An isoleucine on a helix of the target, a DUF86 domain-containing protein from the Patescibacteria group, sits amid a greasy patch fringed with charged side chains. What should a 64-residue minibinder offer such a surface? All the structures and binding outcomes here are computed, and none is measured.

Target sequence: MLDKSLVEEKFKNIREYLTEIEEILKDDEKDIEKDFRSLRTLERNFQLIVDEIIDINMHLIRELELKTADDFQSTFRVLAESGILPYDFAEKIAPVVGLRNMLIHRYEKVEKRIFINHMREEYGDFTQYMKYVDEYLKTRQNS

Starting binder: MDEKYKKLIESIYEFFKIIVGPRISPPILEKEFKELEKKLENKDDDEIVKIVMEEIRKLRKLRQ

Folding the sequences together gives this model.
């Protein structure tokens, strides 16, 4: 059975992590990179958001009996094929899975700055994801 | 010196591949990265970040 309260709880977690990310991203990328507390929080919250989204994707796939995804990244395409996400958006956001996996081995300052800049430009995708999923769940509720 | 630079280039390639690769074919990805790598020669860190981000932005709009 699709558990809307579980999804809403995960949305709440994502919004909390995003609020912290937004506060950190008010600073310049060099300041973020050299402040290990800010950088680790940014990286940790990104990881936590992606994990919540993967859990939501897997929940939807399982409870709506959608096609089995080959890996976590392809779960976004499965949701697009089912009309939950637009195809273009699913392609845009799917790389967050690979990026999450890569962060474990970050060591050089330049790489961290590239990550910070990318996140500054793209963190809005997490809000947009929640909007699409929420809209889908509301349409199923109207009966 | 060369080892540190090689590690940096390999890591930039992994960012590039993860972020851009799903939107373009592998031969195009490799061509674009070879061109990017040339642009990064003899650049300082600020320039590298700028160049890499500009190329990522450009290529995320491509659909081939």
């Amino acid at each position: 059975m699709l558990d809307k309260s579980l999804v809403e709880e995960k949305f709440k977690n994502i919004r909390e992590y995003l609020t912290e990310i937004e506060e950190i991203l008010k600073d310049d990328e060099k300041d973020i990179e050299k402040d290990f507390r800010s950088l680790r929080t940014l990286e940790r919250n990104f990881q936590l958001i992606v994990d919540e989204i993967i859990d939501i994707n897997m929940h939807l796939i399982r409870e709506l009996e959608l096609k089995t995804a080959d890996d976590f990244q392809s779960t976004f395409r499965v949701l697009a094929e089912s009309g939950i996400l637009p195809y273009d958006f699913a392609e845009k956001i799917a790389p967050v899975v690979g990026l999450r996996n890569m962060l474990i081995h970050r060591y050089e300052k330049v790489e961290k700055r590239i990550f910070i800049n990318h996140m500054r430009e793209e963190y809005g995708d997490f809000t947009q994801y929640m909007k699409y999923v929420d809209e889908y769940l509301k349409t199923r509720q109207n009966s | 010196m060369d080892e540190k630079y090689k590690k940096l280039i390999e890591s930039i390639y992994e960012f590039f591949k993860i972020i851009v690769g799903p939107r373009i074919s592998p031969p195009i990805l490799e061509k674009e990265f070879k061109e990017l790598e040339k642009k990064l020669e003899n650049k300082d860190d600020d320039e590298i970040v700028k160049i890499v981000m500009e190329e990522i932005r450009k290529l995320r709009k491509l659909r081939q």

That isoleucine is Ile114; any residue numbered above 64 belongs to the target, and all edits are to the binder. The binder's helix 1 covers Leu99 and Met102, while helix 3 crosses Ile114 toward Glu121 and Glu122. Each step begins from the current lead, and only improvements carry forward.

## Step 1: Ser11 and Pro22

Where does S11R/P22N belong: stronger binder, weaker binder, or no change? Stronger, by prediction, and it becomes the current lead. On helix 1, Arg11 trades serine's hydrogen bond to the target's Glu111 for a salt bridge with Glu108, while still touching Glu111. Asn22 hydrogen-bonds to the backbone of Glu91, where proline only grazes Gln73 and Pro95. Either edit could supply the gain.

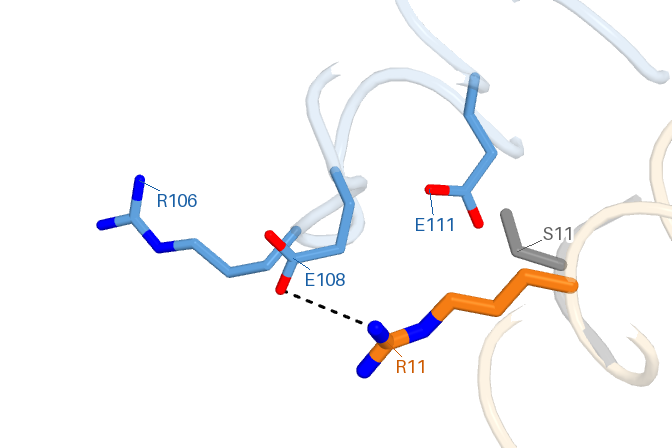
S11R beside target Arg106, Glu108 and Glu111, with the old side chain gray, the new one orange and target residues blue. Throughout, dashed lines are the polar contacts of just the one model drawn; the text goes by what most predictions agree on, which may be fewer bonds.

## Step 2: Met53 and Arg63

What is your call on M53K/R63K: keep, cut, or indifferent? Cut; predicted binding worsens. Met53 on helix 3 lies against the target's Ile114, Asn117 and His118, but lysine retains only Asn117. In the binder's tail, Lys63 loses arginine's salt bridge to Asp88. Both losses are plausible causes.

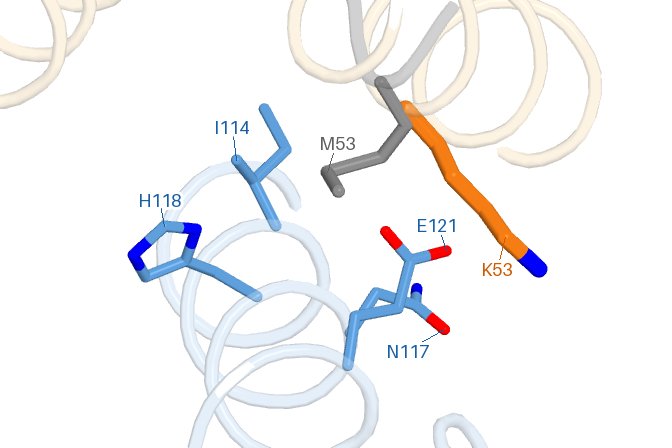
M53K beside target Ile114, Asn117, His118 and Glu121.

## Step 3: Arg23 and Arg57

Does R23Y/R57Q impair binding? Yes, in the model it does. Tyr23 on helix 1 adds contact with the target's Glu91 and a hydrogen bond to the Lys92 backbone, but neighbouring Asn22 switches from Glu91 to Gln73. On helix 3, neutral Gln57 gives up the salt bridge to Glu121. The losses apparently outweigh the gains.

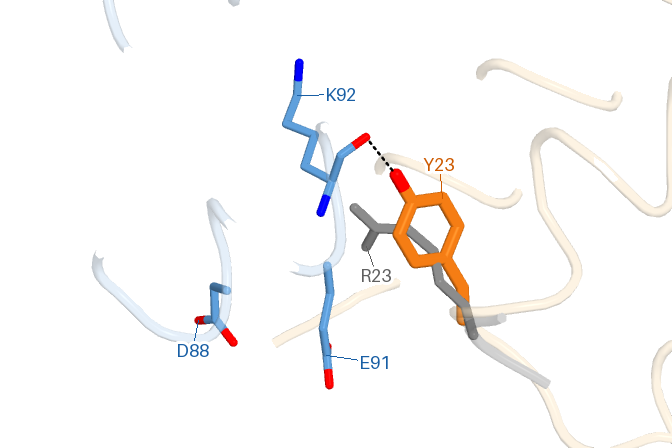
R23Y near target Asp88, Glu91 and Lys92.

## Step 4: Ile18

Is I18R a stronger binder, a weaker one, or no different? It is predicted to be far weaker. Ile18 on helix 1 rests on the target's Gly98, Leu99 and Met102. Arginine loses Leu99, and the binder's Phe15 loses Glu111. A long, charged side chain probably fits this nonpolar patch poorly.

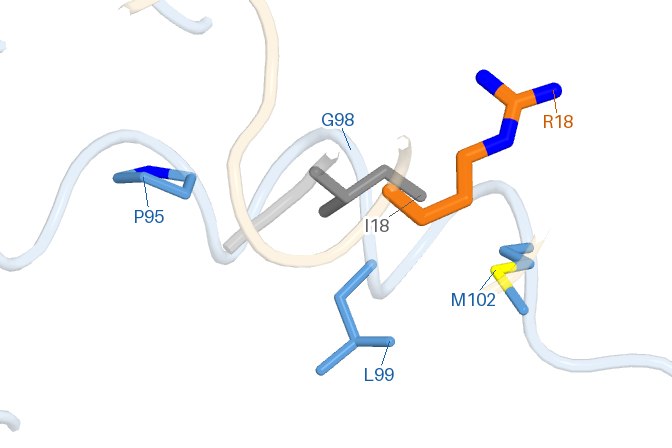
I18R with target Pro95, Gly98, Leu99 and Met102.

## Step 5: Glu14

Would you keep E14L, cut it, or shrug? Shrug; computed binding is flat, and the current lead stays. Neither side chain holds a lasting contact with the target from this helix 1 position, so added greasiness seems to have little to act on.

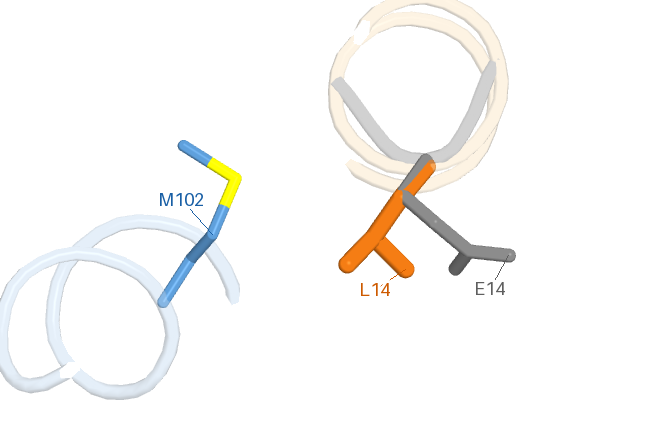
E14L near target Met102.

## Step 6: Val49 and Arg60

Does binding suffer with V49H/R60W? Yes, the predicted loss is large. On helix 3, Val49 sits against the target's Arg113 and Ile114, while Arg60 touches His118, pairs with Glu122 and hydrogen-bonds to the Lys92 backbone. The variant cannot be placed reliably, so its contacts are unknown. Crowding at either position, or the lost charge, could be responsible.

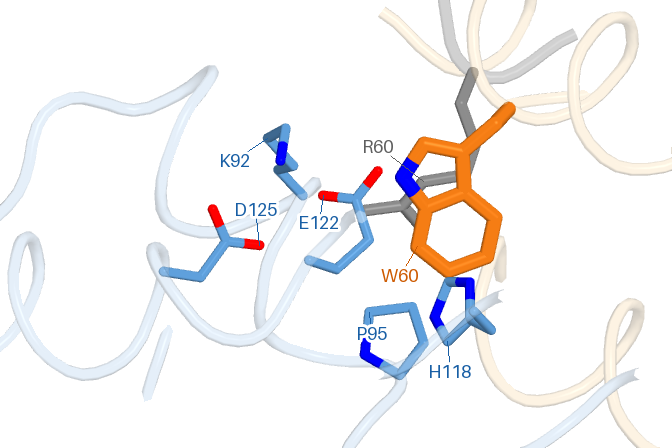
R60W, laid onto the earlier design's pose, with target Lys92, Pro95, His118, Glu122 and Asp125.

## Step 7: Asn22

Which bin takes N22K: stronger, weaker, or unchanged? Weaker, the prediction says. The hydrogen bond to the target's Glu91 backbone disappears, lysine finds no stable partner, and the binder's Ile19 leaves Leu99. A short amide appears more useful here than a flexible positive charge.

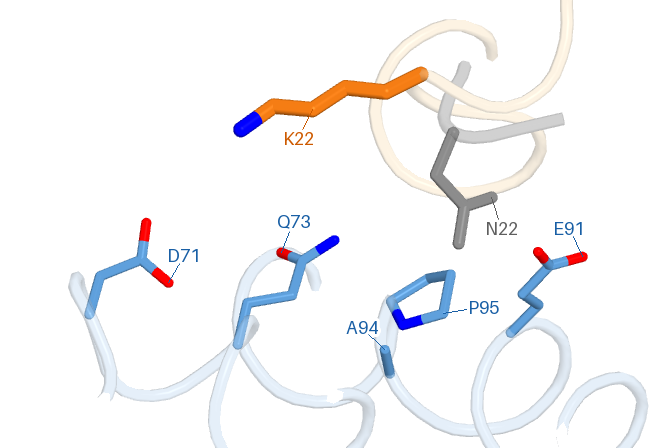
N22K among target Asp71, Gln73, Glu91, Ala94 and Pro95.

## Step 8: Histidine at 15

Keep, cut, or indifferent on F15H? Indifferent; modelled binding is about the same. Histidine on helix 1 retains the target's Met102, Glu111 and Ile114 but gives up Leu99 and Phe115. Phenylalanine's wider hydrophobic reach therefore looks dispensable, though it stays in the current lead.

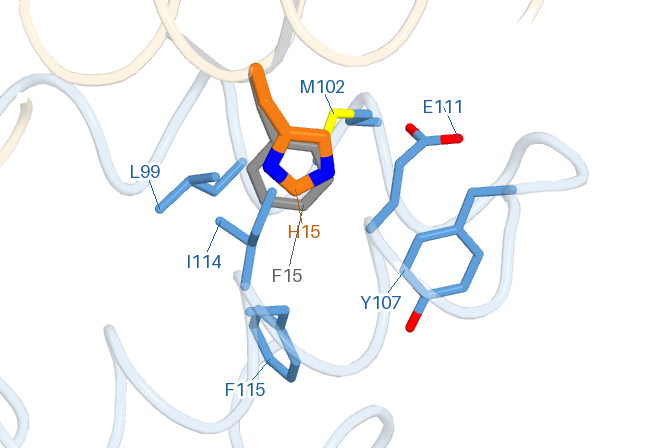
F15H with target Leu99, Met102, Tyr107, Glu111, Ile114 and Phe115.

## Step 9: Glutamine at 15

Does F15Q impair binding? No, it improves predicted binding and joins S11R/P22N in the current lead. Glutamine touches the same target residues as histidine and adds a hydrogen bond to the Glu111 backbone, while the binder's Ile12 gains Val110. Those additions may explain why glutamine helps where histidine only breaks even.

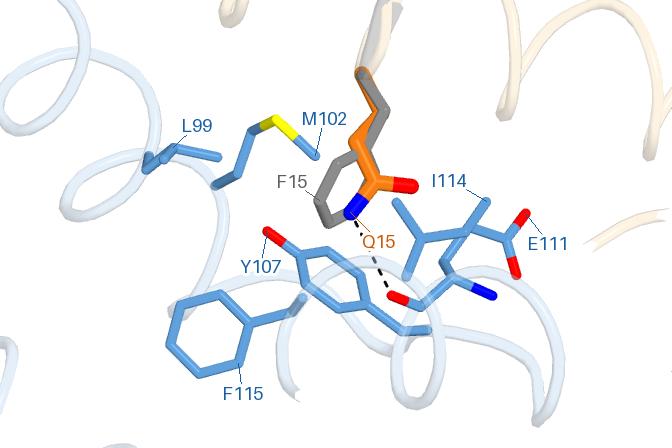
F15Q with target Leu99, Met102, Tyr107, Glu111, Ile114 and Phe115.

## Step 10: Arg23

Stronger, weaker, or no change for R23K? Weaker, as computed. The charge is conserved, yet the salt bridge moves from the target's Asp88 to Glu91, and the binder's Asn22 loses its bond to the Glu91 backbone. Ile19 also slips off Leu99. The cost may lie in these disturbed neighbours.

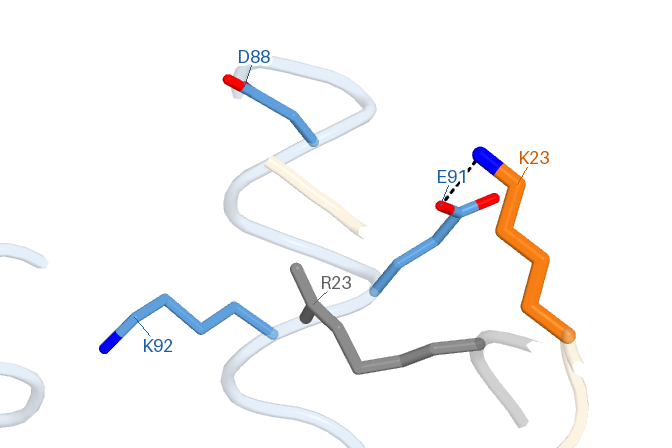
R23K near target Asp88, Glu91 and Lys92.

## Step 11: Val52

How would you call V52S: keep, cut, or indifferent? Cut; predicted binding worsens sharply. Serine on helix 3 still touches the target's Ile114, but is a smaller, polar partner for it. On helix 1, Asn22 loses Glu91 and Pro95, and Arg23 loses Asp88, suggesting that valine helps seat the whole binder.

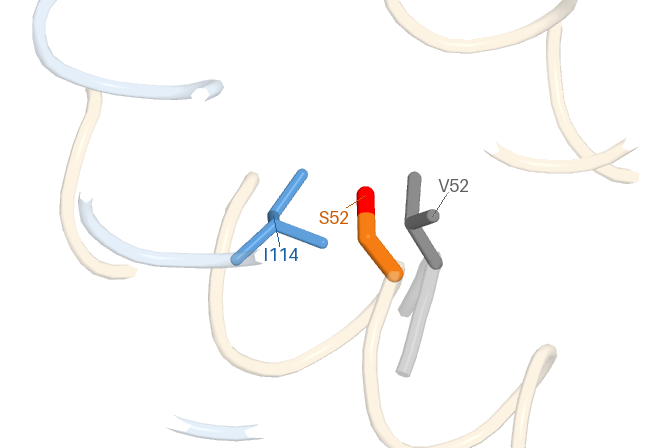
V52S beside target Ile114.

## Step 12: Val52 and Glu55

Is binding impaired by V52S/E55A? Yes, severely, in the model. Position 55 on helix 3 has no persistent target contact as glutamate or alanine. Ser52 again touches the target's Ile114, and Asn22 again loses Glu91 and Pro95. Since V52S alone is so costly, it is the likely cause.

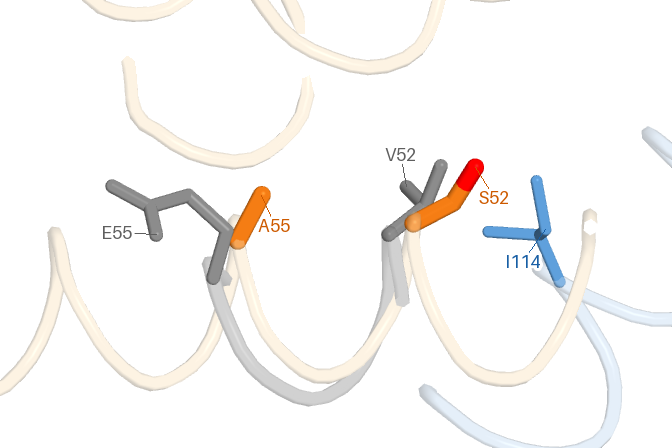
V52S/E55A with target Ile114.

## Step 13: Arg23 and Pro26

How does R23L/P26E sort: stronger, weaker, or unchanged? Essentially unchanged by prediction, so neither edit carries forward. Leu23 exchanges the salt bridge to the target's Asp88 for contact with Glu91, and position 26 on helix 2 has no steady partner either way. Unless the edits offset each other, that bridge is optional.

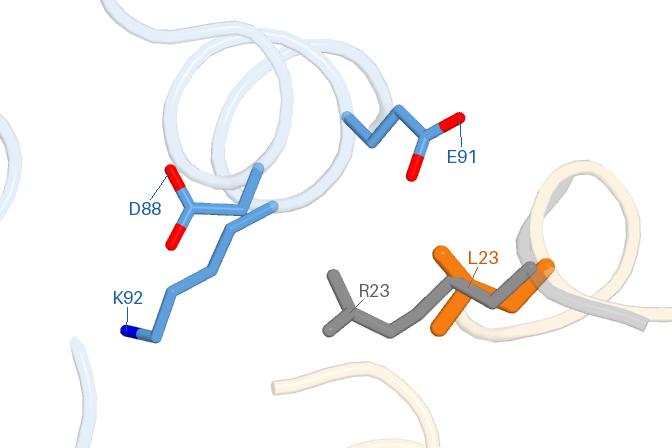
R23L near target Asp88, Glu91 and Lys92.

## Step 14: Glu37 and Arg60

Is E37A/R60K a keep, a cut, or a toss-up? A cut; expected binding worsens. Position 37 on helix 2 holds no target contact before or after. Lys60 keeps the salt bridge to the target's Glu122 but loses Asp125, His118 and the Lys92 backbone. Arginine's broad, branched tip probably matters, although E37A could also affect the fold.

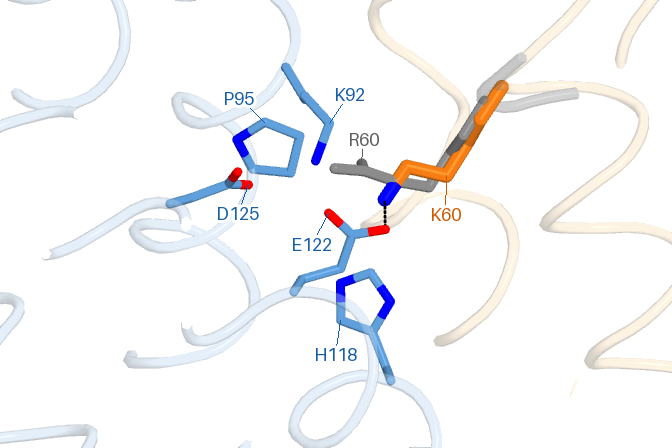
R60K among target Lys92, Pro95, His118, Glu122 and Asp125.

## Step 15: Lys4 and Ile56

Does K4E/I56L hurt binding? Yes, computed binding falls. Position 4 on helix 1 has no regular target partner in either form. On helix 3, Ile56 only brushes the target's Ile114 and His118, and leucine just Ile114. These direct contacts explain little, but Asn22 and Arg23 lose their partners, hinting at a shifted fit.

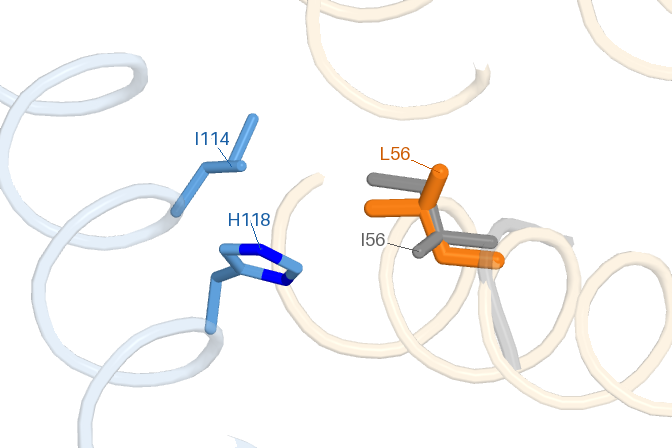
I56L beside target Ile114 and His118.

## Step 16: Ile12 and Val52

Does I12V/V52A come out stronger, weaker, or level? Weaker, in the prediction. Val12 on helix 1 touches the target's Ile114 in place of Val110, and Ala52 stays on Ile114 with less bulk. Once more Asn22 and Arg23 lose their partners. Trimming may reseat the helices, though neither edit is isolated.

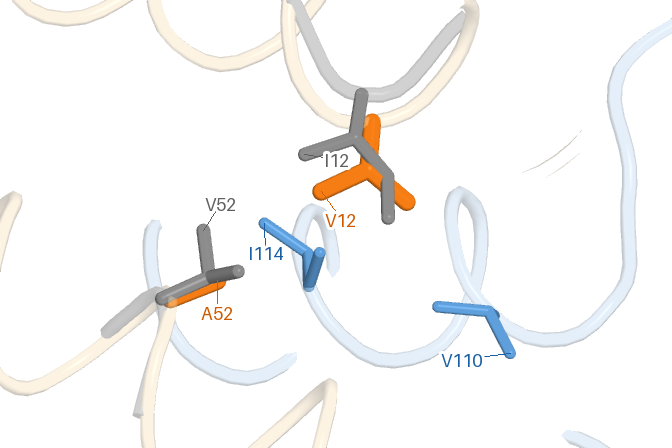
I12V/V52A with target Val110 and Ile114.

## Step 17: Arg11

Your call on R11Y: keep, cut, or indifferent? Cut; modelled binding worsens. Tyrosine reaches the target's Met102 and Tyr107, but forfeits Glu108 and the salt bridge that arginine now makes with Glu111. The binder's Gln15 also moves its hydrogen bond from Glu111 to His118. This acidic edge seems to prefer a positive charge.

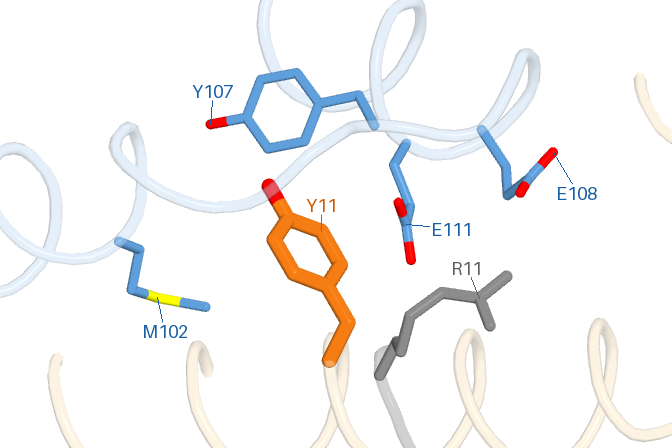
R11Y with target Met102, Tyr107, Glu108 and Glu111.

## What this target wants

The best design overall carries S11R/F15Q/P22N and is predicted to bind far better than the start, with a confidently modelled interface.

Final binder: MDEKYKKLIERIYEQFKIIVGNRISPPILEKEFKELEKKLENKDDDEIVKIVMEEIRKLRKLRQ

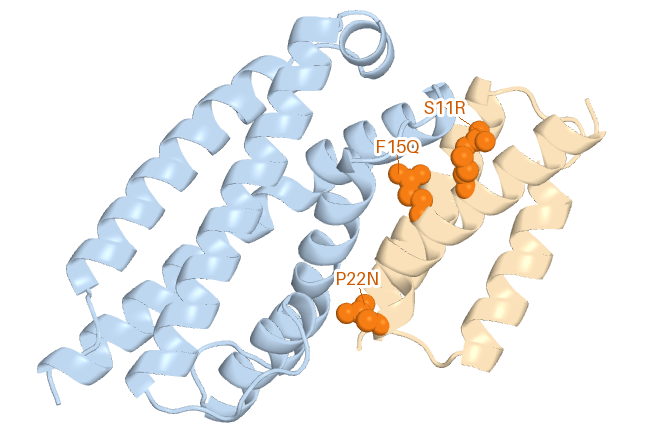
The whole final complex, with the target pale blue, the binder pale orange and side chains that differ from the start as orange spheres.

The predictions favor a nonpolar centre: binder Ile18 on the target's Gly98, Leu99 and Met102, and binder Val52 on Ile114. Val49 and Met53 also cover Ile114, though their evidence comes only from paired edits.

They also favor amides that reach the target's backbone, Gln15 to Glu111 and Asn22 to Glu91. The latter bond vanishes in many variants predicted to be weaker. At the acidic edges they favor arginine, with Arg11 facing Glu108 and Glu111 and, less certainly, Arg60 facing Glu122 and Asp125.

By these predictions, the things to avoid are a charge at binder position 18, a small polar residue at 52, tyrosine at 11 and lysine at 22 or 23. Even a conservative swap deserves a check on the contacts it disturbs elsewhere.